# Mutating a nanobody against a Bacteroidota recombinase family protein

The target is a recombinase family protein from Bacteroidota, possibly just one domain of it, and the binder is a nanobody (VHH).

Target sequence: MKIGYARVSTQDQNLELQIEALMKFGCEEIFKEKKSAVKERPELEKMLMHLRSGDVVVVWKLDRLGRSLKHLIDLVTGFREKNVEFVSLNDSIDTTTIQGRLSF

Starting nanobody: QVKLEESGGGLVQAGGSLRLSCAASERLPSSSSVAWFRQAPGAEREFVAVIGWSSSFTYYADSVKGRFTISRDNAKVTVYLQMNNLKREDTAVYFCAVLTGDRISTNPSAYDYWGQGTQVTVSS

This is the structural model for those sequences.
Amino acid sequence: MKIGYARVSTQDQNLELQIEALMKFGCEEIFKEKKSAVKERPELEKMLMHLRSGDVVVVWKLDRLGRSLKHLIDLVTGFREKNVEFVSLNDSIDTTTIQGRLSF
Amino acid sequence: QVKLEESGGGLVQAGGSLRLSCAASERLPSSSSVAWFRQAPGAEREFVAVIGWSSSFTYYADSVKGRFTISRDNAKVTVYLQMNNLKREDTAVYFCAVLTGDRISTNPSAYDYWGQGTQVTVSS
């Protein structure tokens, strides 16, 4: 299943644009959050607990998901351990392809 | 426990219009989404449209885009589906559903509360 994650700090309009892009990509469920990347993100944690093998996590950009390169690497490594693929729409990252997997 | 009551269904000629209503028994959390689904005989429930309860976000299935409009009245705790230019393939039981988490979904399995459905029949 394609599962989207959308995050903004304060503005609802940016969140709606992310949600629309995620749905157009084919996400059937989208977890949404109004938190900065450096604060607790309970909806991200709920999404991570929802993941099953064969799921694809989709975000608008990497900075919606992680607060640093180290954090992003940790999350994506965790996806790989769970047999979960990852796509970032505006960073041209897609671990469902051989090229995307080689980039990691 | 949220109870949902649909109304406004009926028999209508092709090209006609109907307006469905979905009234909730109590206030909805602001993060909720409310969706319409439909089910034709022998088919699975199909996503029609979704609206955020406290946002301007709306999303439509391709099959109804441009013909159907979802809207809400927060004071009446009611969601509407305006259906214009109805076609025979729009014949189905229409259900409203509420998802009370910080989620939006086109998947019926994600929804917490469901109405009983209202029949829409489009004749030629």

The site on the target includes helical residues E16, I19, E20, M23, K24 and E43, a strand from E29 to K32, and loop residues M1, C27 and E28. The starting nanobody meets it mainly through CDR2 and CDR3. Numbering is sequential along each chain, with no antibody scheme.

All structures and binding outcomes here come from computation, and none has been measured. Each variant is built on the current lead, the best design so far, and its mutations carry forward only if it takes over that role.

## S56→Y

It seems from the prediction that the S56→Y variant binds less strongly than the starting design. In CDR2, S56 hydrogen-bonds to target E16, partly through backbone. Tyrosine makes no lasting contact, and binder S31 also loses its backbone hydrogen bond to target K32. The ring may be too bulky to take serine's place.

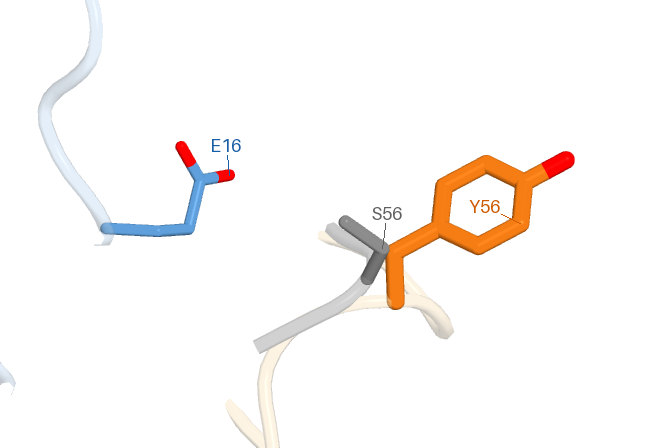
S56→Y beside target E16, with the old side chain in gray, the new one in orange and target residues in blue. Each close-up shows one of several predicted models, with close polar atoms joined by dashes; the text follows the consensus of the predictions, so the two can differ.

## F57→R

If the binder takes on F57→R, its engagement is predicted to be severely impaired. F57 in CDR2 rests against target E16 and I19, whereas the arginine variant cannot be placed reliably on the target. Despite the glutamates nearby, a charged group probably suits the hydrophobic I19 poorly.

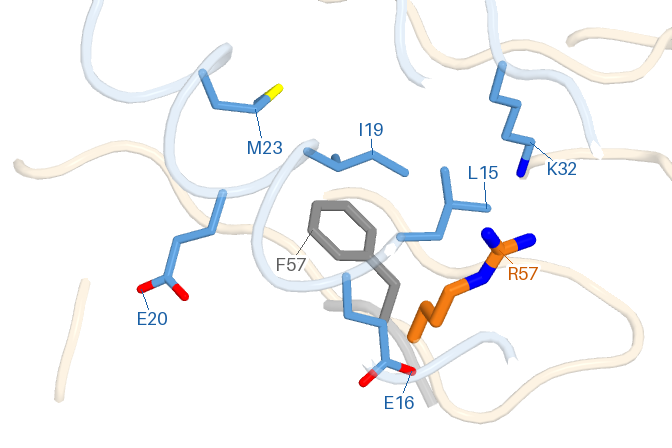
F57→R among target E16, I19, E20 and M23.

## N107→R

Against the current lead, N107→R wins on predicted binding. N107 in CDR3 only grazes target E28. The longer arginine lies against target M1 and E28 and forms a salt bridge with E29, so extra reach toward this acidic patch plausibly explains the gain. This variant becomes the current lead.

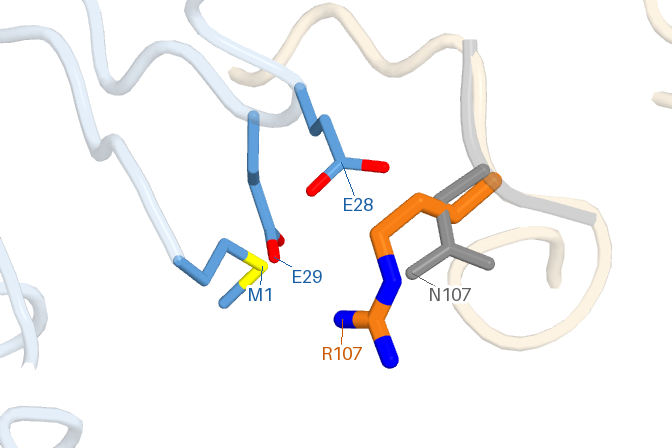
N107→R with target M1, E28 and E29.

## S54→G

The S54→G variant seems, as modelled, to bind about as strongly as the current lead. Neither residue keeps a contact with the target from this CDR2 position, so removing the side chain appears to cost little. The lead keeps serine.

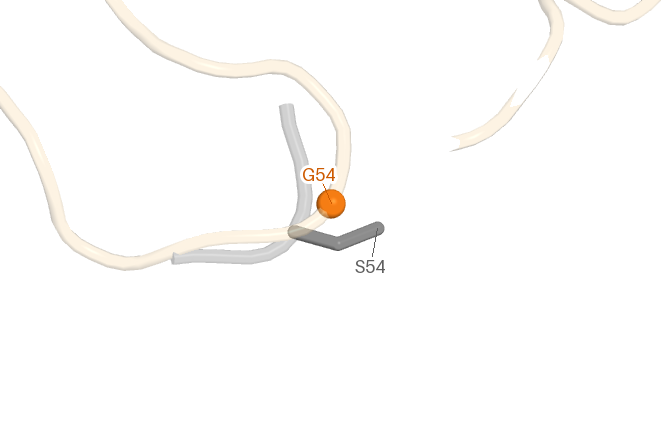
S54→G, with no target residue near enough to show.

## R103→S

With R103→S, engagement is expected to weaken. R103 in CDR3 lies against target E29 and F31 and pairs its charge with E29. Serine retains only the F31 contact, and neighboring binder D102 loses its salt bridge to target K32. The missing charge pairs are the likely cause.

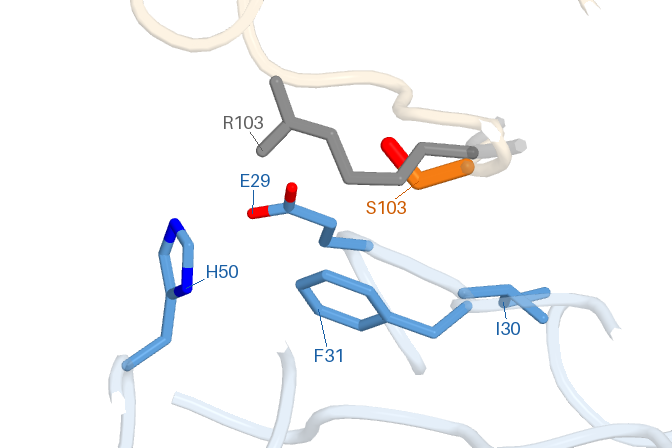
R103→S near target E29, I30, F31 and H50.

## L28→I

Against the current lead, L28→I likely ties on computed binding. This CDR1 residue has no persistent target contact as either leucine or isoleucine, which fits a neutral swap between similar side chains. The mutation is not kept.

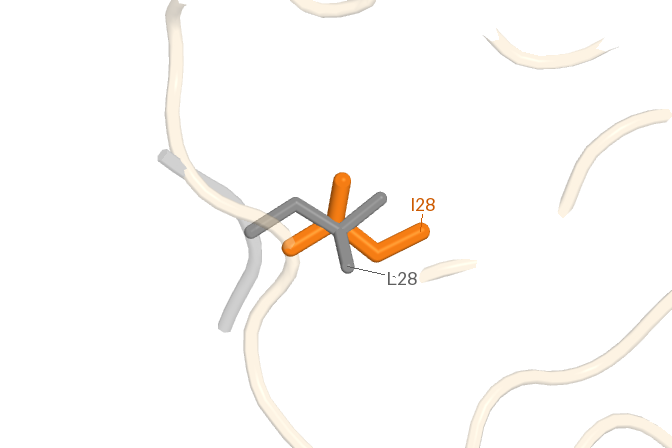
L28→I, with no target residue within drawing range.

## Y59→R

The Y59→R variant is predicted to bind far less strongly than the current lead. Y59 in CDR2 sits against target M23, and with arginine no convincing bound arrangement emerges. Methionine pairs well with aromatic rings, so a flexible, charged side chain is probably a poor substitute.

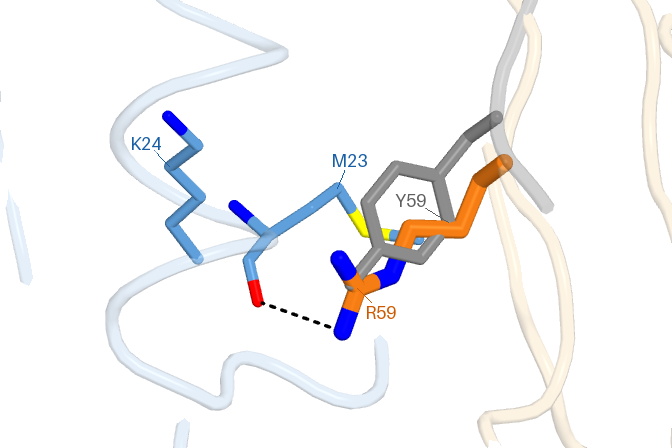
Y59→R next to target M23 and K24.

## T106→H

If the binder takes on T106→H, its modelled engagement is impaired. This CDR3 position shares a main-chain hydrogen bond with target E28. Histidine preserves that bond and adds contact with target M23, so the contacts do not explain the loss.

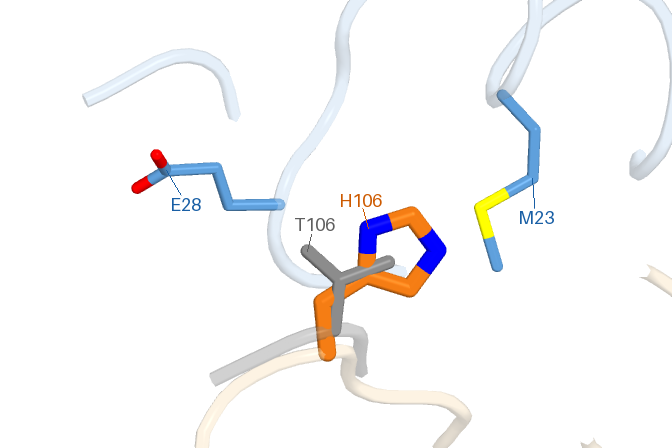
T106→H with target M23 and E28.

## D102→N and S105→R

Against the current lead, D102→N with S105→R wins on predicted binding. In CDR3, D102 forms a salt bridge with target K32 but sits close to the like charge of target E43. Neutral asparagine gives up the bridge, keeps the main-chain bond to K32 and hydrogen-bonds to E43.

At binder position 105, arginine trades serine's hydrogen bond to the target E28 backbone for a salt bridge with target E29, while binder R107 loses its own bridge to E29. Both reduced repulsion and the new pairing could help, and this variant cannot separate them. Both mutations join the current lead.

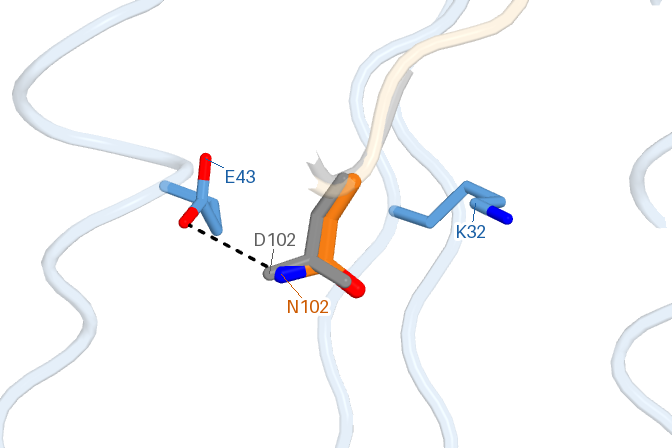
D102→N beside target K32 and E43.

## R105→T

It seems from the model that R105→T binds less strongly than the current lead. Threonine still touches target E29 and hydrogen-bonds to the E28 backbone, much as serine did, but the salt bridge is gone. That suggests arginine's charge contributes in its own right.

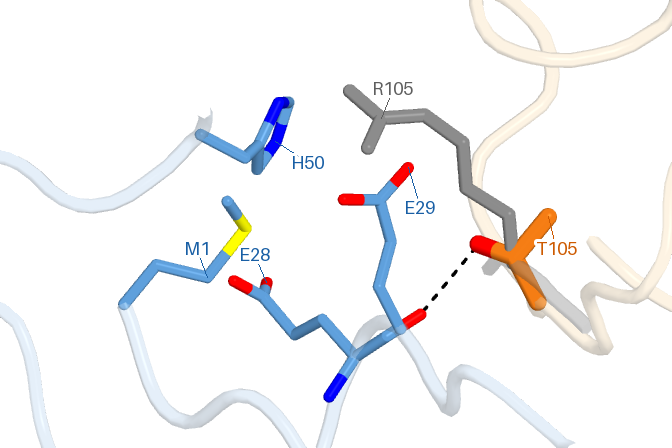
R105→T near target M1, E28, E29 and H50.

## I104→P

With I104→P, engagement is expected to suffer badly. I104 in CDR3 nestles against target I19, M23 and K32, and its backbone hydrogen-bonds to that of target I30. The proline variant yields no dependable complex. Proline lacks an amide hydrogen and restricts the backbone, either of which could disrupt pairing with the target strand.

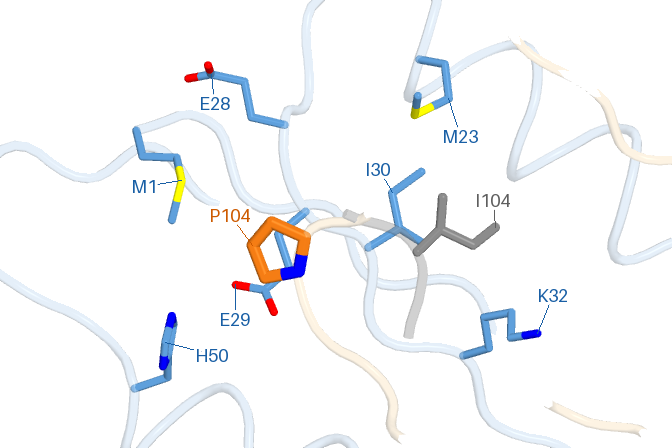
I104→P laid onto the earlier design's pose, near target M23, E29, I30 and K32.

## F57→I

Against the current lead, F57→I is a predicted tie. Isoleucine keeps phenylalanine's contact with target I19 and drops the one with E16. Taken with the arginine result, this suggests hydrophobic character matters more here than the ring itself. The lead retains F57.

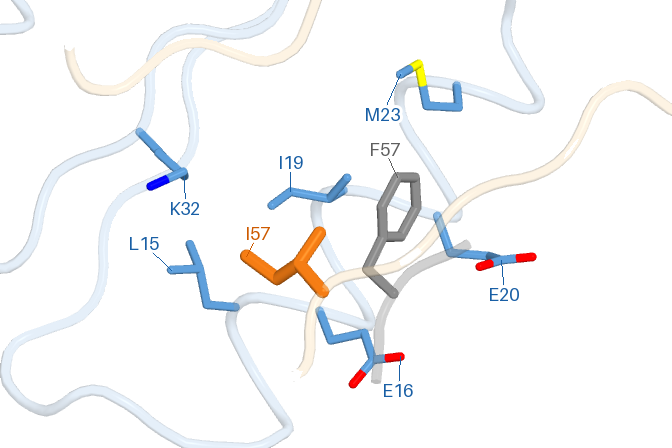
F57→I among target E16, I19, E20 and M23.

## R107→Y

The R107→Y variant seems, by computation, to bind about as strongly as the current lead. Binder R107 now touches target M1 and forms a salt bridge with E28. Tyrosine contacts both and hydrogen-bonds to target E29, while binder R105 loses its packing against E29. A large polar side chain can apparently stand in for the charge. R107 stays.

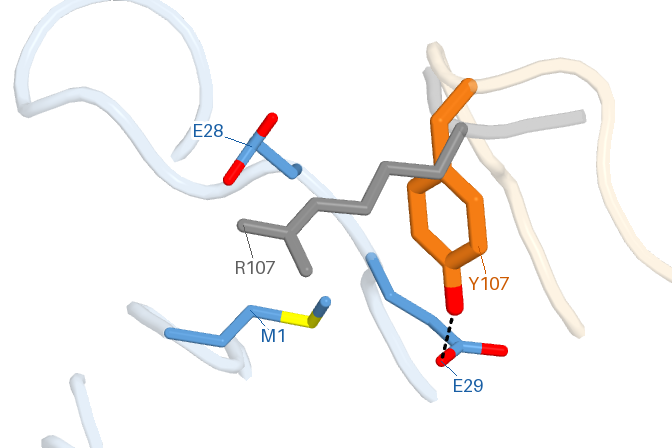
R107→Y with target M1, E28 and E29.

## S56→R and R103→T

If the binder takes on S56→R and R103→T, its predicted engagement drops sharply. The pair replaces a serine that hydrogen-bonds to target E16 and an arginine that bridges to target E29, and no trustworthy binding geometry results. Other mutations at each position have already fared poorly, so both may contribute.

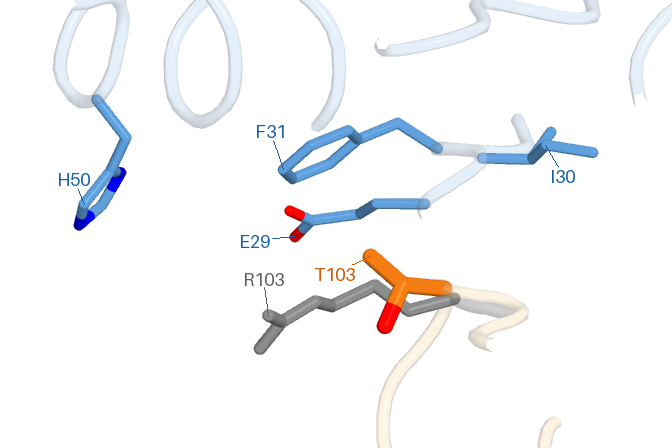
R103→T near target E29, I30, F31 and H50.

## S56→D and R107→N

Against the current lead, S56→D with R107→N loses on modelled binding. Aspartate only brushes target E16 where serine made hydrogen bonds, perhaps because like charges repel. Asparagine scarcely reaches target E28, giving up arginine's salt bridge and its contact with target M1. Each mutation's share of the loss is unknown.

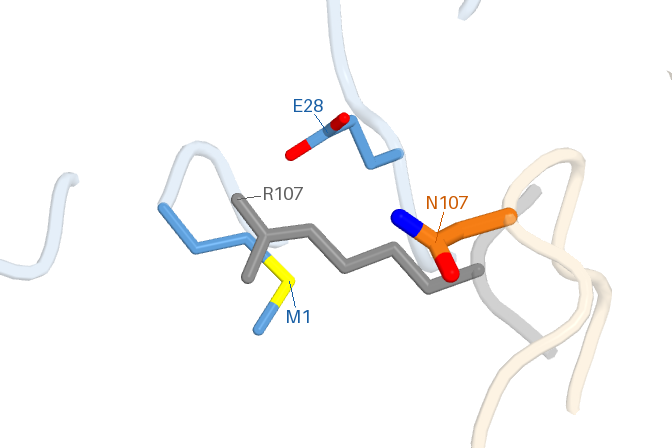
R107→N beside target M1 and E28.

## T106→G

The T106→G variant is predicted to bind much less strongly than the current lead. In that lead, T106 touches target M23 and hydrogen-bonds to the E28 backbone through both main chain and side chain. With glycine, the nanobody has no well-defined placement. Losing the side chain and loosening the loop may both matter.

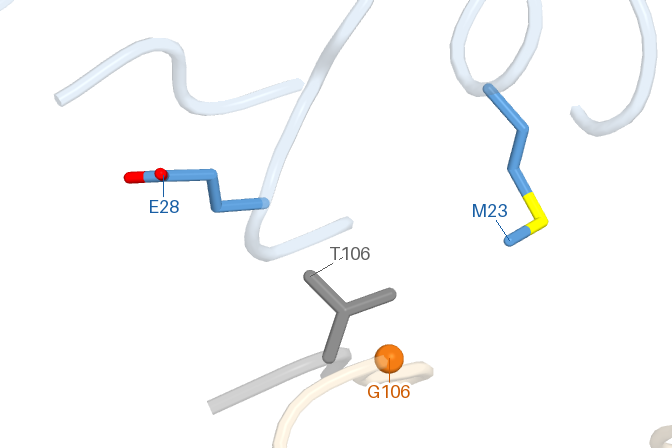
T106→G with target M23 and E28.

## I104→Y

If the binder takes on I104→Y, its engagement is expected to be enhanced. Tyrosine keeps isoleucine's contacts with target I19, M23 and K32 and the main-chain bond to I30, while binder F57 gains contact with target E20. The larger ring may cover this mostly nonpolar surface more fully. This variant becomes the current lead.

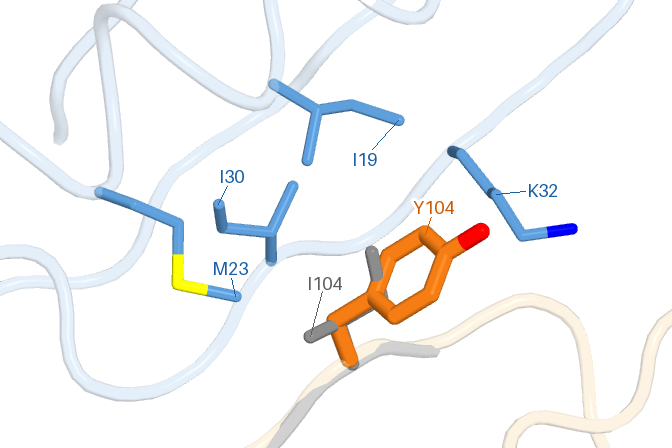
I104→Y among target I19, M23, I30 and K32.

## N102→F and R105→S

Against the current lead, N102→F with R105→S loses heavily on predicted binding. Phenylalanine keeps the main-chain bond to target K32 but cannot make asparagine's side-chain hydrogen bonds to K32 and E43. Serine exchanges the salt bridge with target E29 for a bond to the E28 backbone.

Binder Y104 also loses contact with target M23, and binder R107 its bridge to target E28. The disturbance appears to spread along CDR3, though it cannot be pinned on either mutation alone.

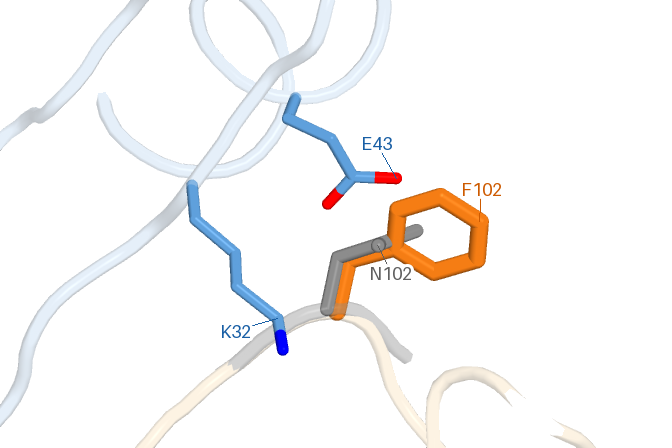
N102→F beside target K32 and E43.

## R105→I

It seems from the prediction that R105→I binds far less strongly than the current lead. Isoleucine touches target E29 but cannot pair with its charge. Binder R107 switches its salt bridge from target E28 to E29, binder R103 gains contact with target E29 and I30, and binder N102 stops packing against target K32. These shifts apparently cannot make up for the missing arginine.

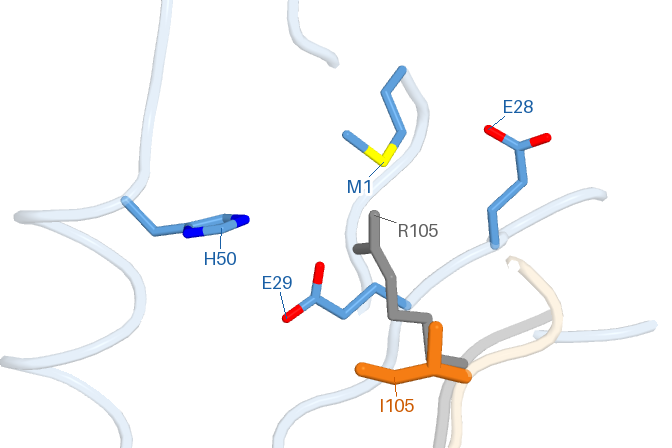
R105→I near target M1, E28, E29 and H50.

## The design with D102→N, I104→Y, S105→R and N107→R

The best design overall carries these four CDR3 mutations. It is predicted to bind far better than the starting nanobody, with moderate confidence in the modelled interface.

Final nanobody: QVKLEESGGGLVQAGGSLRLSCAASERLPSSSSVAWFRQAPGAEREFVAVIGWSSSFTYYADSVKGRFTISRDNAKVTVYLQMNNLKREDTAVYFCAVLTGNRYRTRPSAYDYWGQGTQVTVSS

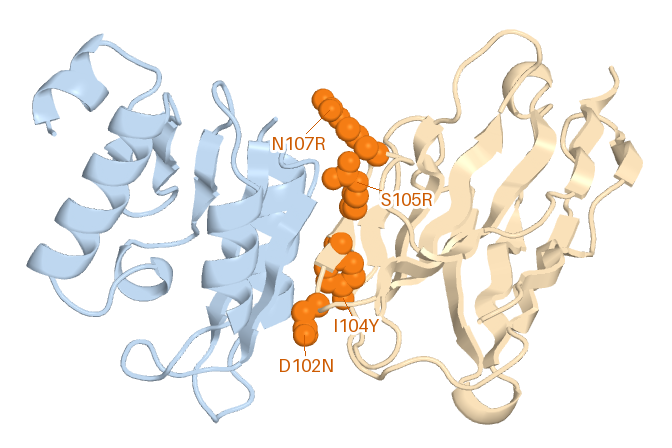
The final complex, with the target in pale blue, the binder in pale orange and the side chains that differ from the start as orange spheres.

## What this target wants from a binder

The predictions favor a CDR3 that runs along the target's strand and adjoining loop, with binder positions 102, 104 and 106 making main-chain hydrogen bonds to target K32, I30 and E28. Tyrosine does best of the residues tried at 104, against target I19 and M23, and threonine does best at 106. A neutral hydrogen-bonding residue at 102 appears to suit target K32 and E43, although that position is never mutated alone.

Arginines are favored at binder positions 103 and 105, both facing target E29. Position 107 seems to need enough reach to meet target M1 and E28, which arginine or tyrosine supplies. In CDR2, the predictions favor serine at 56, a hydrophobic residue at 57 and tyrosine at 59. Modest changes at binder positions 28 and 54 make little difference.

The main things to avoid in the binder are proline at 104, glycine or histidine at 106, and shorter uncharged residues in place of R103 or R105. Arginine at 57 or 59 is also strongly disfavored: although the site is acidic overall, those positions face target I19 and M23, which appear to want hydrophobic or aromatic partners.